The target is MazF, the toxin of a bacterial toxin-antitoxin pair and an enzyme that cuts RNA; the sequence may be one domain of the protein.

Target sequence: MTTYSFGDIVLIGFPHTSQSEMAKRPALVIYDSADNDLLLARITSQRYTSQSDYRIIDWQDAGLILESYIRLGKLATIEKKYVLRLLGRLQKQEQDKVLSILKDIVCGGH

The binder is a nanobody of 114 residues, and its three variable loops, CDR1, CDR2 and CDR3, do the touching. Both chains are numbered sequentially from their first residue.

Starting binder sequence: QVQLVESGGGLVQAGGSLRLSCAASGSIASYYAVGWYRQAPGKQRELVAAILNDGSTNYADSVKGRFTLSRDNAKNTVYLQMNSLKPEDTAVYYCNVQDEGDYWGQGTQVTVSS

The site on the target combines strand residues (Leu11, Ala23, Lys24, Pro26, Leu84, Arg85, Leu87) with loop residues (Glu21, Met22, Ser45, Leu64, Ile65, Leu66). It is a largely greasy surface with two positive charges, Lys24 and Arg85, and one negative charge, Glu21. Structures and outcomes alike are computed: a model scores predicted interfaces, and nothing here is measured.

In the starting pose, the binder's Tyr32 in CDR1 lies against target Leu11, Lys24, Arg25 and Pro26, while the backbone of Ser30 hydrogen-bonds to Lys24. In CDR2, Leu52 rests on Ile65 and Leu66. In CDR3, Asp99 forms a salt bridge with Lys24, and Asp102 forms one with Arg85. This binder is our first template; each trial is compared with the template of the moment.

In trial 1, for the binder in complex with the target, the leucine 52 to phenylalanine variant is predicted to be a strongly affinity-reducing change. The old CDR2 leucine sits against target Ile65 and Leu66. With phenylalanine the model cannot settle on a placement, so there are no new contacts to read. Both side chains are greasy, so the likelier problem is the size of the ring. The template stays as it is.

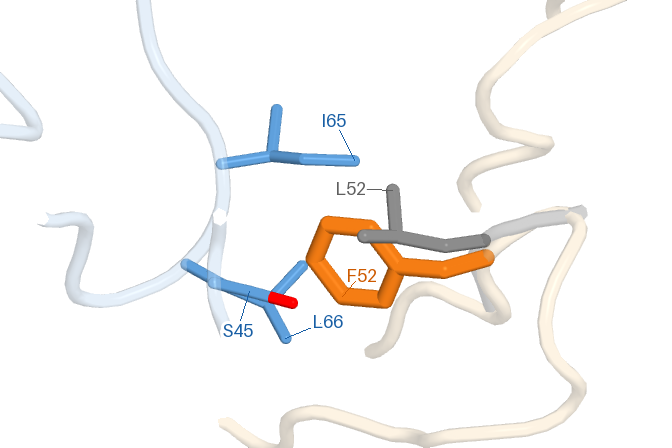
Leucine 52 to phenylalanine, laid onto the earlier design's pose, with the old side chain in gray, the new one in orange and target residues Ser45, Ile65 and Leu66 in blue. Dashes in these pictures mark polar contacts in a single prediction; the description keeps to bonds found in a majority of the models.

For trial 2, consider glutamine 98 to lysine, in CDR3. Relative to the template, the predicted affinity of this binder for the target is raised. Gln98 hydrogen-bonds through its side chain to the backbone of target Gly63 and through its own backbone to Arg85, and it rests on Leu87. Lys98 gives all that up and lies along Ile65 instead. The contact list alone would not foretell a gain, and we leave the cause open. Lysine 98 joins the template.

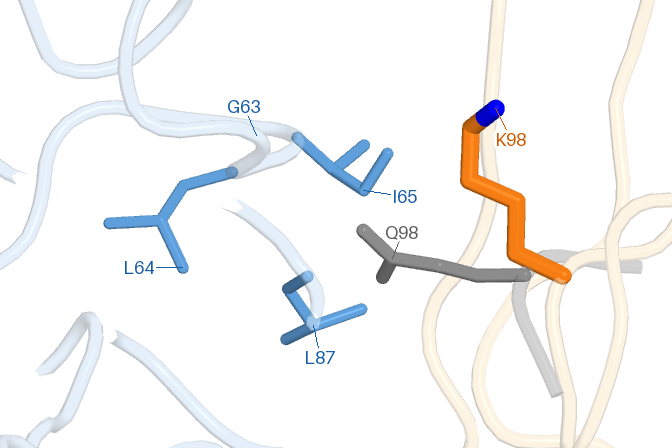
Glutamine 98 to lysine, with target residues Gly63, Leu64, Ile65 and Leu87.

In trial 3, the alanine 50 to tryptophan variant shows much reduced predicted binding to the target. Ala50, in CDR2, only grazes target Ile65. Its replacement is the largest side chain available, and the model finds no pose it trusts. A plausible reading is that there is too little room here for such bulk. Alanine 50 remains.

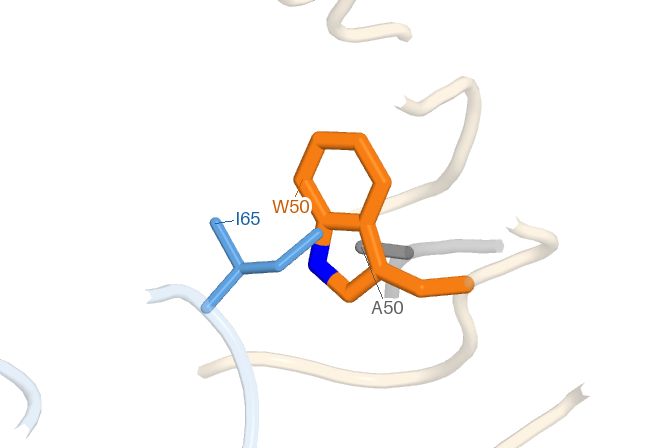
Alanine 50 to tryptophan, with target residue Ile65.

In trial 4, leucine 52 to tyrosine in the binder is expected to lower affinity for the target by a wide margin. We are back at the leucine that covers Ile65 and Leu66, and again the predicted pose dissolves. Tyrosine adds a hydroxyl to the ring seen in trial 1, and the result is just as poor, which fits the idea that an aromatic ring is too large for this spot. The template is unchanged.

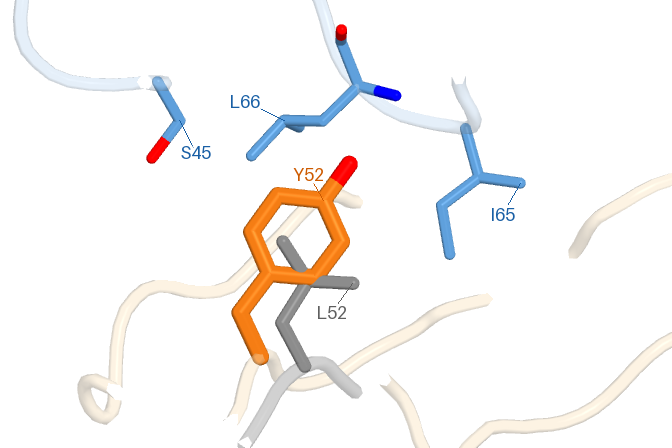
Leucine 52 to tyrosine, with target residues Ser45, Ile65 and Leu66.

Trial 5 makes two CDR2 replacements at once, serine 56 to alanine and asparagine 58 to glycine. Taken together, they appear to favor binding, by the model's prediction. Position 56 keeps the same light touch on target Ser45 and Leu66. Asn58 hydrogen-bonds to the backbone of Ile65 and rests on Leu66; Gly58 only grazes Leu66. Elsewhere, the binder's Glu100 now lies against Leu84. Perhaps trimming position 58 lets the loops settle better, but this trial cannot divide the credit. Both replacements are carried forward.

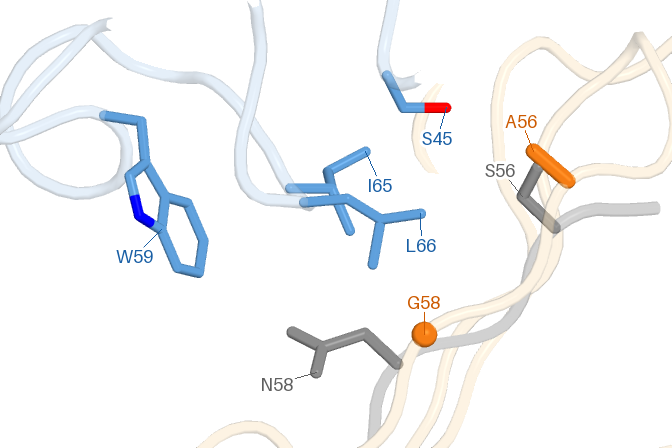
Serine 56 to alanine and asparagine 58 to glycine, with target residues Ser45, Trp59, Ile65 and Leu66.

In trial 6, for the binder in complex with the target, the lysine 98 to isoleucine variant is predicted to be an affinity-neutral change. Ile98 keeps the contact with Ile65, adds Leu87, and hydrogen-bonds through its backbone to Arg85. Against that, Tyr32 and Leu52 both lose their hold on Ile65, and Asp99 no longer lies against Lys24. Gains and losses may simply cancel. Lysine 98 stays.

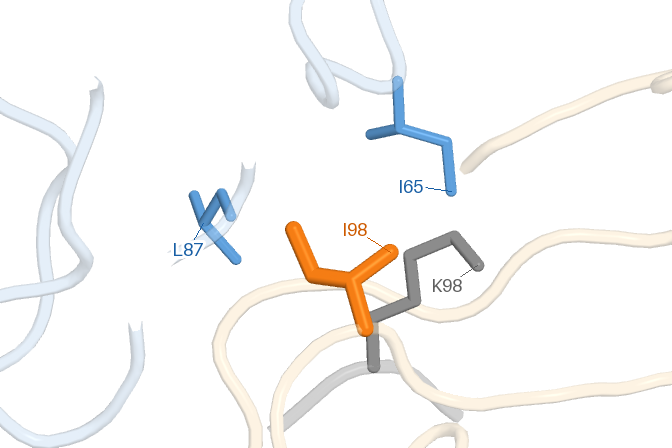
Lysine 98 to isoleucine, with target residues Ile65 and Leu87.

For trial 7, consider glycine 58 to phenylalanine. Relative to the template, the predicted affinity of this binder for the target is lowered. The new ring does make contact, lying on Leu66 where glycine only grazes it, but Glu100 lets go of Leu84. One more greasy contact is evidently not enough in the model's eyes; the bulk may cost more than the contact returns. Glycine 58 stays.

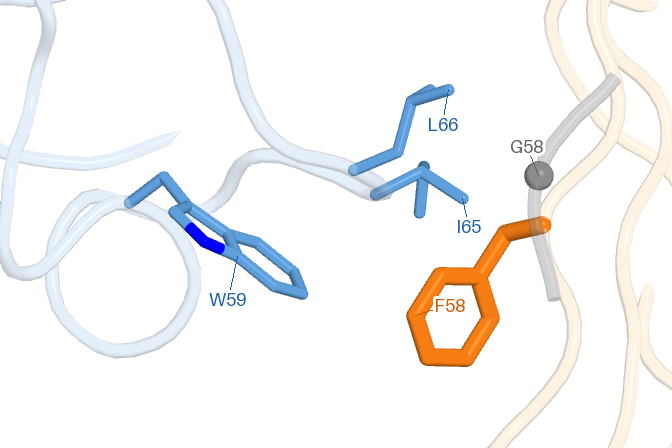
Glycine 58 to phenylalanine, with target residues Trp59, Ile65 and Leu66.

In trial 8, the alanine 29 to serine variant shows essentially unchanged predicted binding to the target. Ala29, in CDR1, lightly meets target Glu21, and Ser29 turns that touch into a hydrogen bond. The chemistry is sensible, a hydroxyl facing a carboxylate, yet the prediction hardly moves. A new hydrogen bond at the edge of an interface may add little. The template keeps alanine.

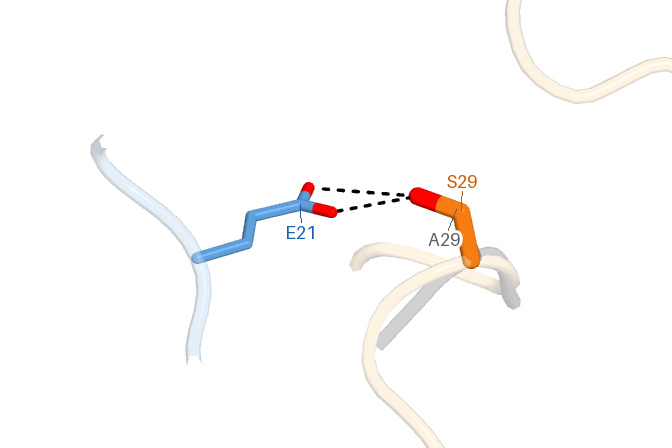
Alanine 29 to serine, with target residue Glu21.

In trial 9, tyrosine 32 to isoleucine together with alanine 33 to threonine is expected to lower affinity for the target by a large amount. In the template, Tyr32 spans Leu11, Lys24, Pro26 and Ile65, while Ala33 just reaches Ile65. With both replaced, no dependable pose emerges. Losing the aromatic ring is a natural suspect, but the pair came together and the blame cannot yet be assigned. Neither replacement is kept.

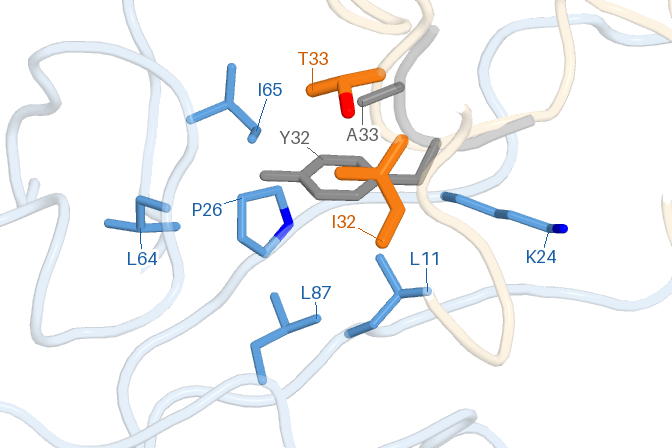
Tyrosine 32 to isoleucine and alanine 33 to threonine, with target residues Leu11, Lys24, Pro26, Leu64, Ile65 and Leu87.

In trial 10, taken on its own, tyrosine 32 to serine appears to disfavor binding strongly, again as a prediction. Here position 32 changes alone, and the pose is lost once more. Serine is small and polar, and cannot be expected to cover the four target residues that the tyrosine touches. Tyrosine 32 remains.

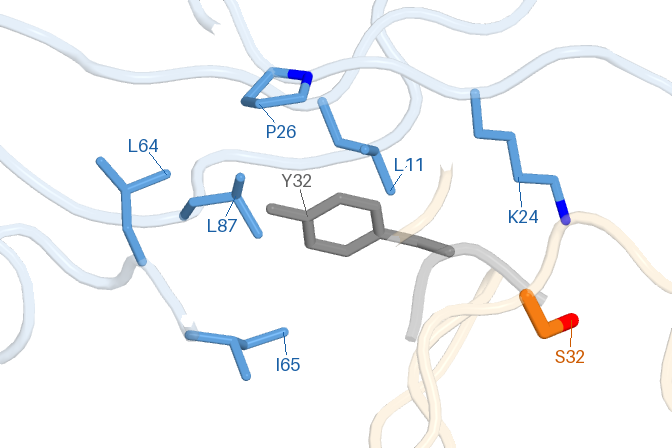
Tyrosine 32 to serine, laid onto the earlier design's pose, with target residues Leu11, Lys24, Pro26, Leu64, Ile65 and Leu87.

In trial 11, for the binder in complex with the target, the double variant leucine 52 to asparagine with aspartate 102 to tyrosine is predicted to be a strongly affinity-reducing change. Asn52 gains a hydrogen bond to target Ser45 and still rests on Leu66, but loses Ile65. Tyr102 only skims Arg85, where Asp102 forms a salt bridge. Swapping a greasy side chain for a polar one and dropping a charge pair could each hurt; the trial does not say which matters more. The template stands.

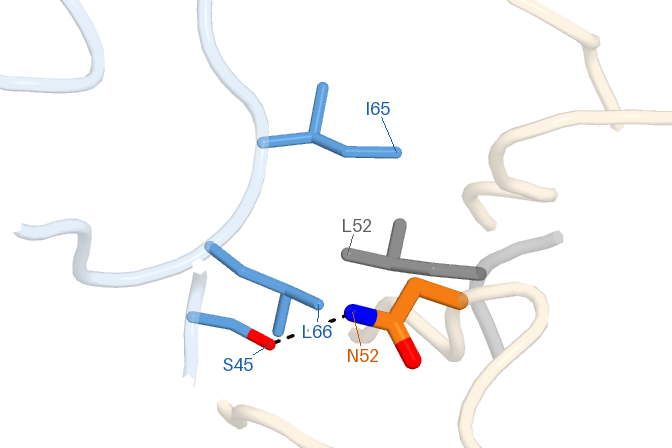
Leucine 52 to asparagine, from the double variant, with target residues Ser45, Ile65 and Leu66.

For trial 12, consider aspartate 99 to methionine, in CDR3. Relative to the template, the predicted affinity of this binder for the target is lowered. Asp99 lies against Lys24, forms a salt bridge with it, and hydrogen-bonds through its backbone to Arg85. Met99 makes only faint contact with Leu11, Lys24 and Arg85. An uncharged side chain cannot pair with the lysine, which probably explains much of the loss. Aspartate 99 stays.

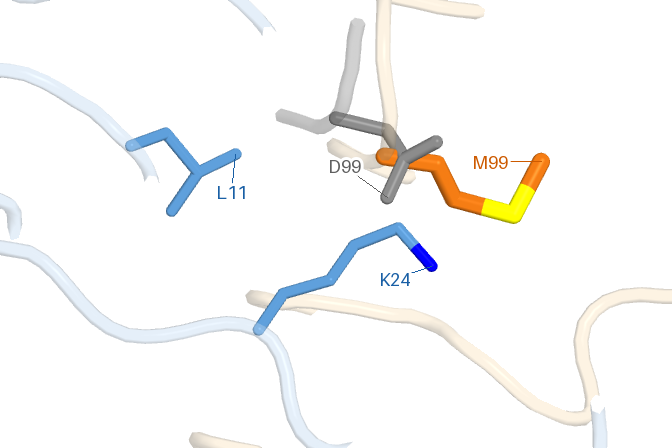
Aspartate 99 to methionine, with target residues Leu11 and Lys24.

In trial 13, the glutamate 100 to proline variant shows reduced predicted binding to the target. Pro100 looks good locally: it keeps Leu84, adds Arg85 and hydrogen-bonds to it through its backbone. Its neighbors pay, however. Asp99 loses its packing against Lys24 and its backbone hydrogen bond to Arg85, and Asp102 loses its salt bridge with Arg85. Proline is rigid, and may pull the loop out of shape. Glutamate 100 stays.

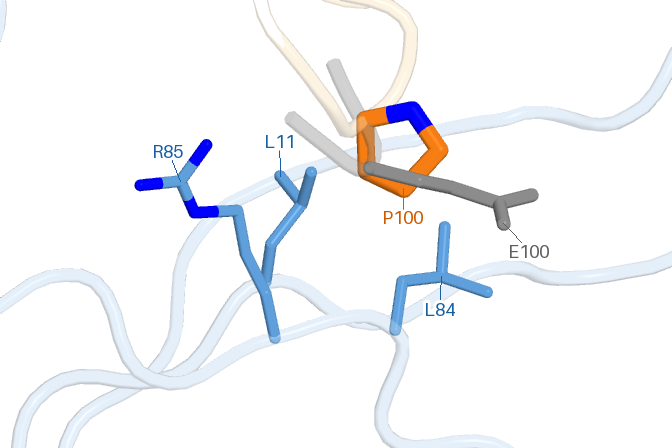
Glutamate 100 to proline, with target residues Leu11, Leu84 and Arg85.

In trial 14, tyrosine 32 to methionine in the binder is expected to lower affinity for the target greatly. This time there is a pose to examine. Met32 reaches Leu11 and Leu87 but leaves Lys24, Pro26 and Ile65, and the backbone hydrogen bond from Ser30 to Lys24 goes too. Methionine is long and greasy, so grease alone does not seem to be enough here. The tyrosine is retained.

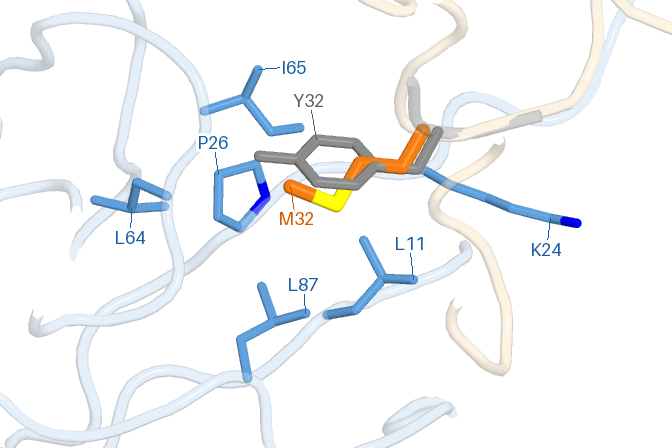
Tyrosine 32 to methionine, with target residues Leu11, Lys24, Pro26, Leu64, Ile65 and Leu87.

In trial 15, taken on its own, tyrosine 32 to valine appears to disfavor binding, and the predicted drop is large. The model again offers no reliable pose. Valine is greasy but small, and like every other replacement tried here it lacks an aromatic ring. Tyrosine 32 stays.

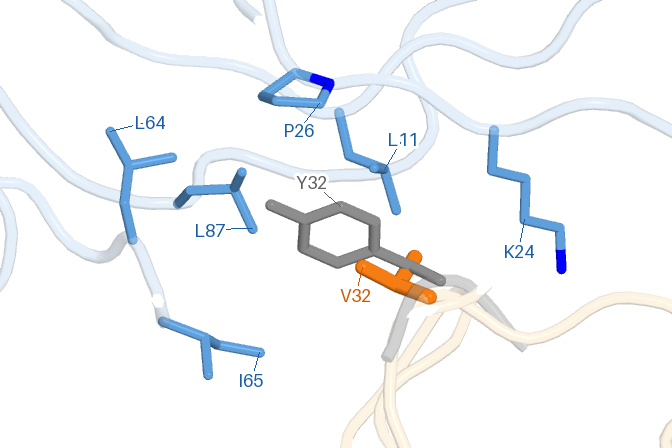
Tyrosine 32 to valine, with target residues Leu11, Lys24, Pro26, Leu64, Ile65 and Leu87.

In trial 16, for the binder in complex with the target, the asparagine 53 to glutamine variant is predicted to be an affinity-enhancing change. Asn53, in CDR2, hydrogen-bonds through its side chain to the backbone of Lys24. Gln53 carries the same amide on a longer arm and bonds to the backbone of both Met22 and Lys24. The extra reach plausibly accounts for the gain, even though Tyr32 loses its contact with Ile65. Glutamine 53 enters the template.

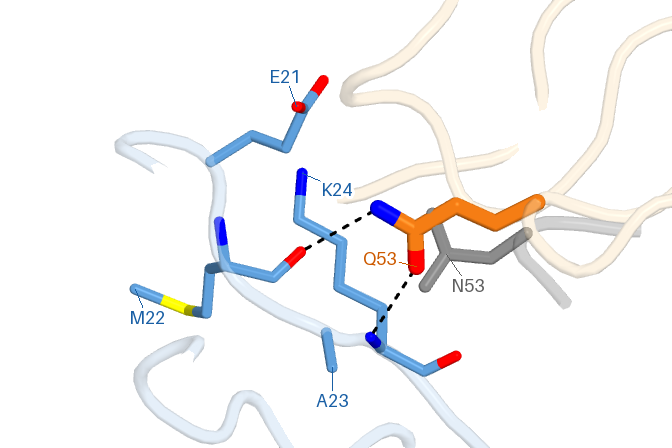
Asparagine 53 to glutamine, with target residues Glu21, Met22, Ala23 and Lys24.

For trial 17, consider glutamine 53 to threonine together with glycine 58 to tyrosine. Relative to the template, the predicted affinity of this binder for the target is lowered sharply. Thr53 merely brushes Lys24, and both backbone hydrogen bonds vanish. Tyr58 settles on Trp59 and Leu66, while Glu100 loses Leu84. Threonine is probably too short to do glutamine's work, but the two effects are not separated. Both positions keep their template residues.

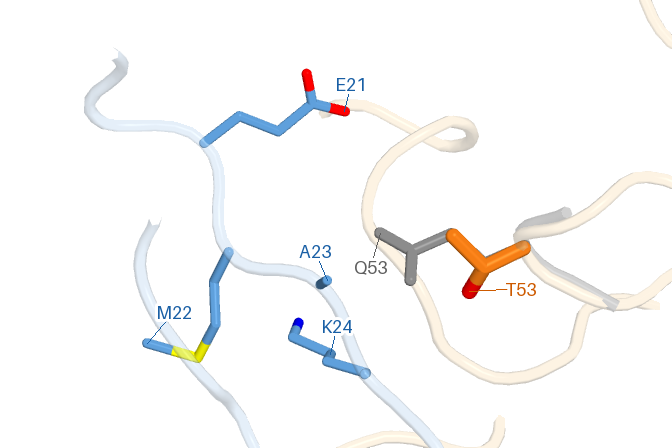
Glutamine 53 to threonine, from the double variant, with target residues Glu21, Met22, Ala23 and Lys24.

In trial 18, the alanine 56 to serine variant shows practically unchanged predicted binding to the target. This reverses half of trial 5. Ser56 forms a hydrogen bond to target Ser45 where alanine makes only light contact, yet nothing is gained overall. It suggests that alanine 56 contributed little to the earlier improvement, though the template has changed since. Alanine 56 stays.

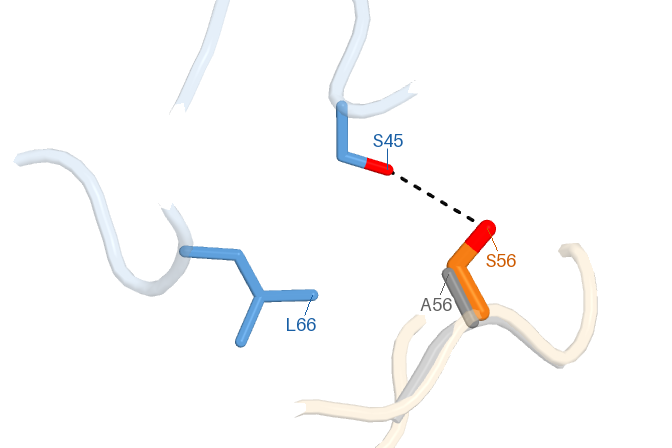
Alanine 56 to serine, with target residues Ser45 and Leu66.

In trial 19, serine 27 to aspartate in the binder is expected to leave affinity for the target about where it was. Ser27, in CDR1, has a faint contact with Glu21, and Asp27 has no lasting one. Two negative charges would tend to avoid each other, but so little rests on this position that the loss hardly registers. Serine 27 stays.

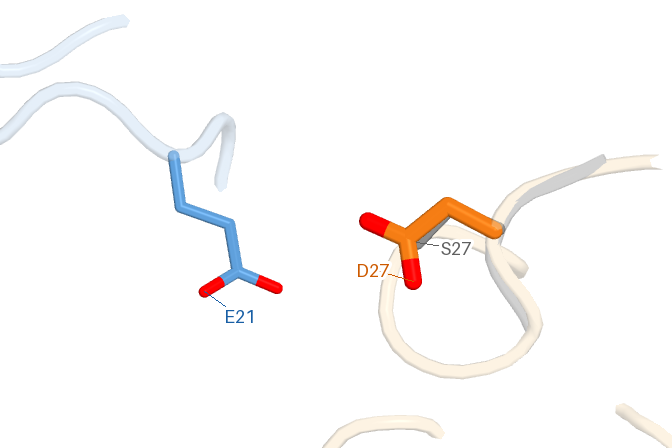
Serine 27 to aspartate, with target residue Glu21.

The best design is therefore the template from trial 16. It differs from the starting binder by glutamine 53, alanine 56, glycine 58 and lysine 98, and its predicted affinity is far better than the start.

Best binder sequence: QVQLVESGGGLVQAGGSLRLSCAASGSIASYYAVGWYRQAPGKQRELVAAILQDGATGYADSVKGRFTLSRDNAKNTVYLQMNSLKPEDTAVYYCNVKDEGDYWGQGTQVTVSS

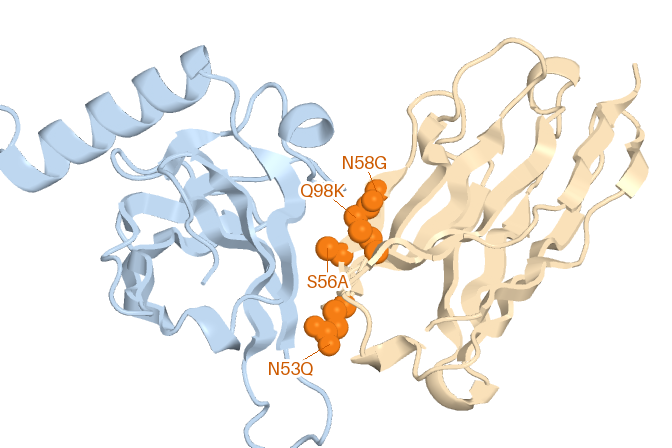
The whole complex, with the target in pale blue, the binder in pale orange and the side chains that differ from the start as orange spheres.

What, then, does this target want from a binder? The predictions favor an aromatic side chain at position 32, against Leu11, Lys24 and Pro26: serine, methionine and valine all fail badly there, as does isoleucine in a pair. They favor leucine at 52, over Ile65 and Leu66; phenylalanine and tyrosine fare far worse, and asparagine does too, though in a double variant. At 53 they favor a long amide that reaches the backbone of Met22 and Lys24.

In CDR3, the predictions favor a negative charge at 99 to meet Lys24. Asp102 probably does similar work on Arg85, but it was never replaced alone. Glutamate at 100 is preferred to proline, which disturbs its neighbors. Position 98 is more forgiving: lysine is predicted to beat glutamine, and isoleucine does about as well as lysine, so a side chain that can lie on Ile65 seems to suffice.

What to avoid is bulk at positions 50 and 58. Tryptophan at 50 is strongly disfavored, and phenylalanine at 58 is worse than glycine. Glycine's own advantage over asparagine is likely but not isolated, since it arrived with alanine 56. At the rim, around Glu21 and Ser45, small polar changes at 27, 29 and 56 hardly move the prediction, even when they add a hydrogen bond. Effort is better spent on the greasy center and the two positive charges.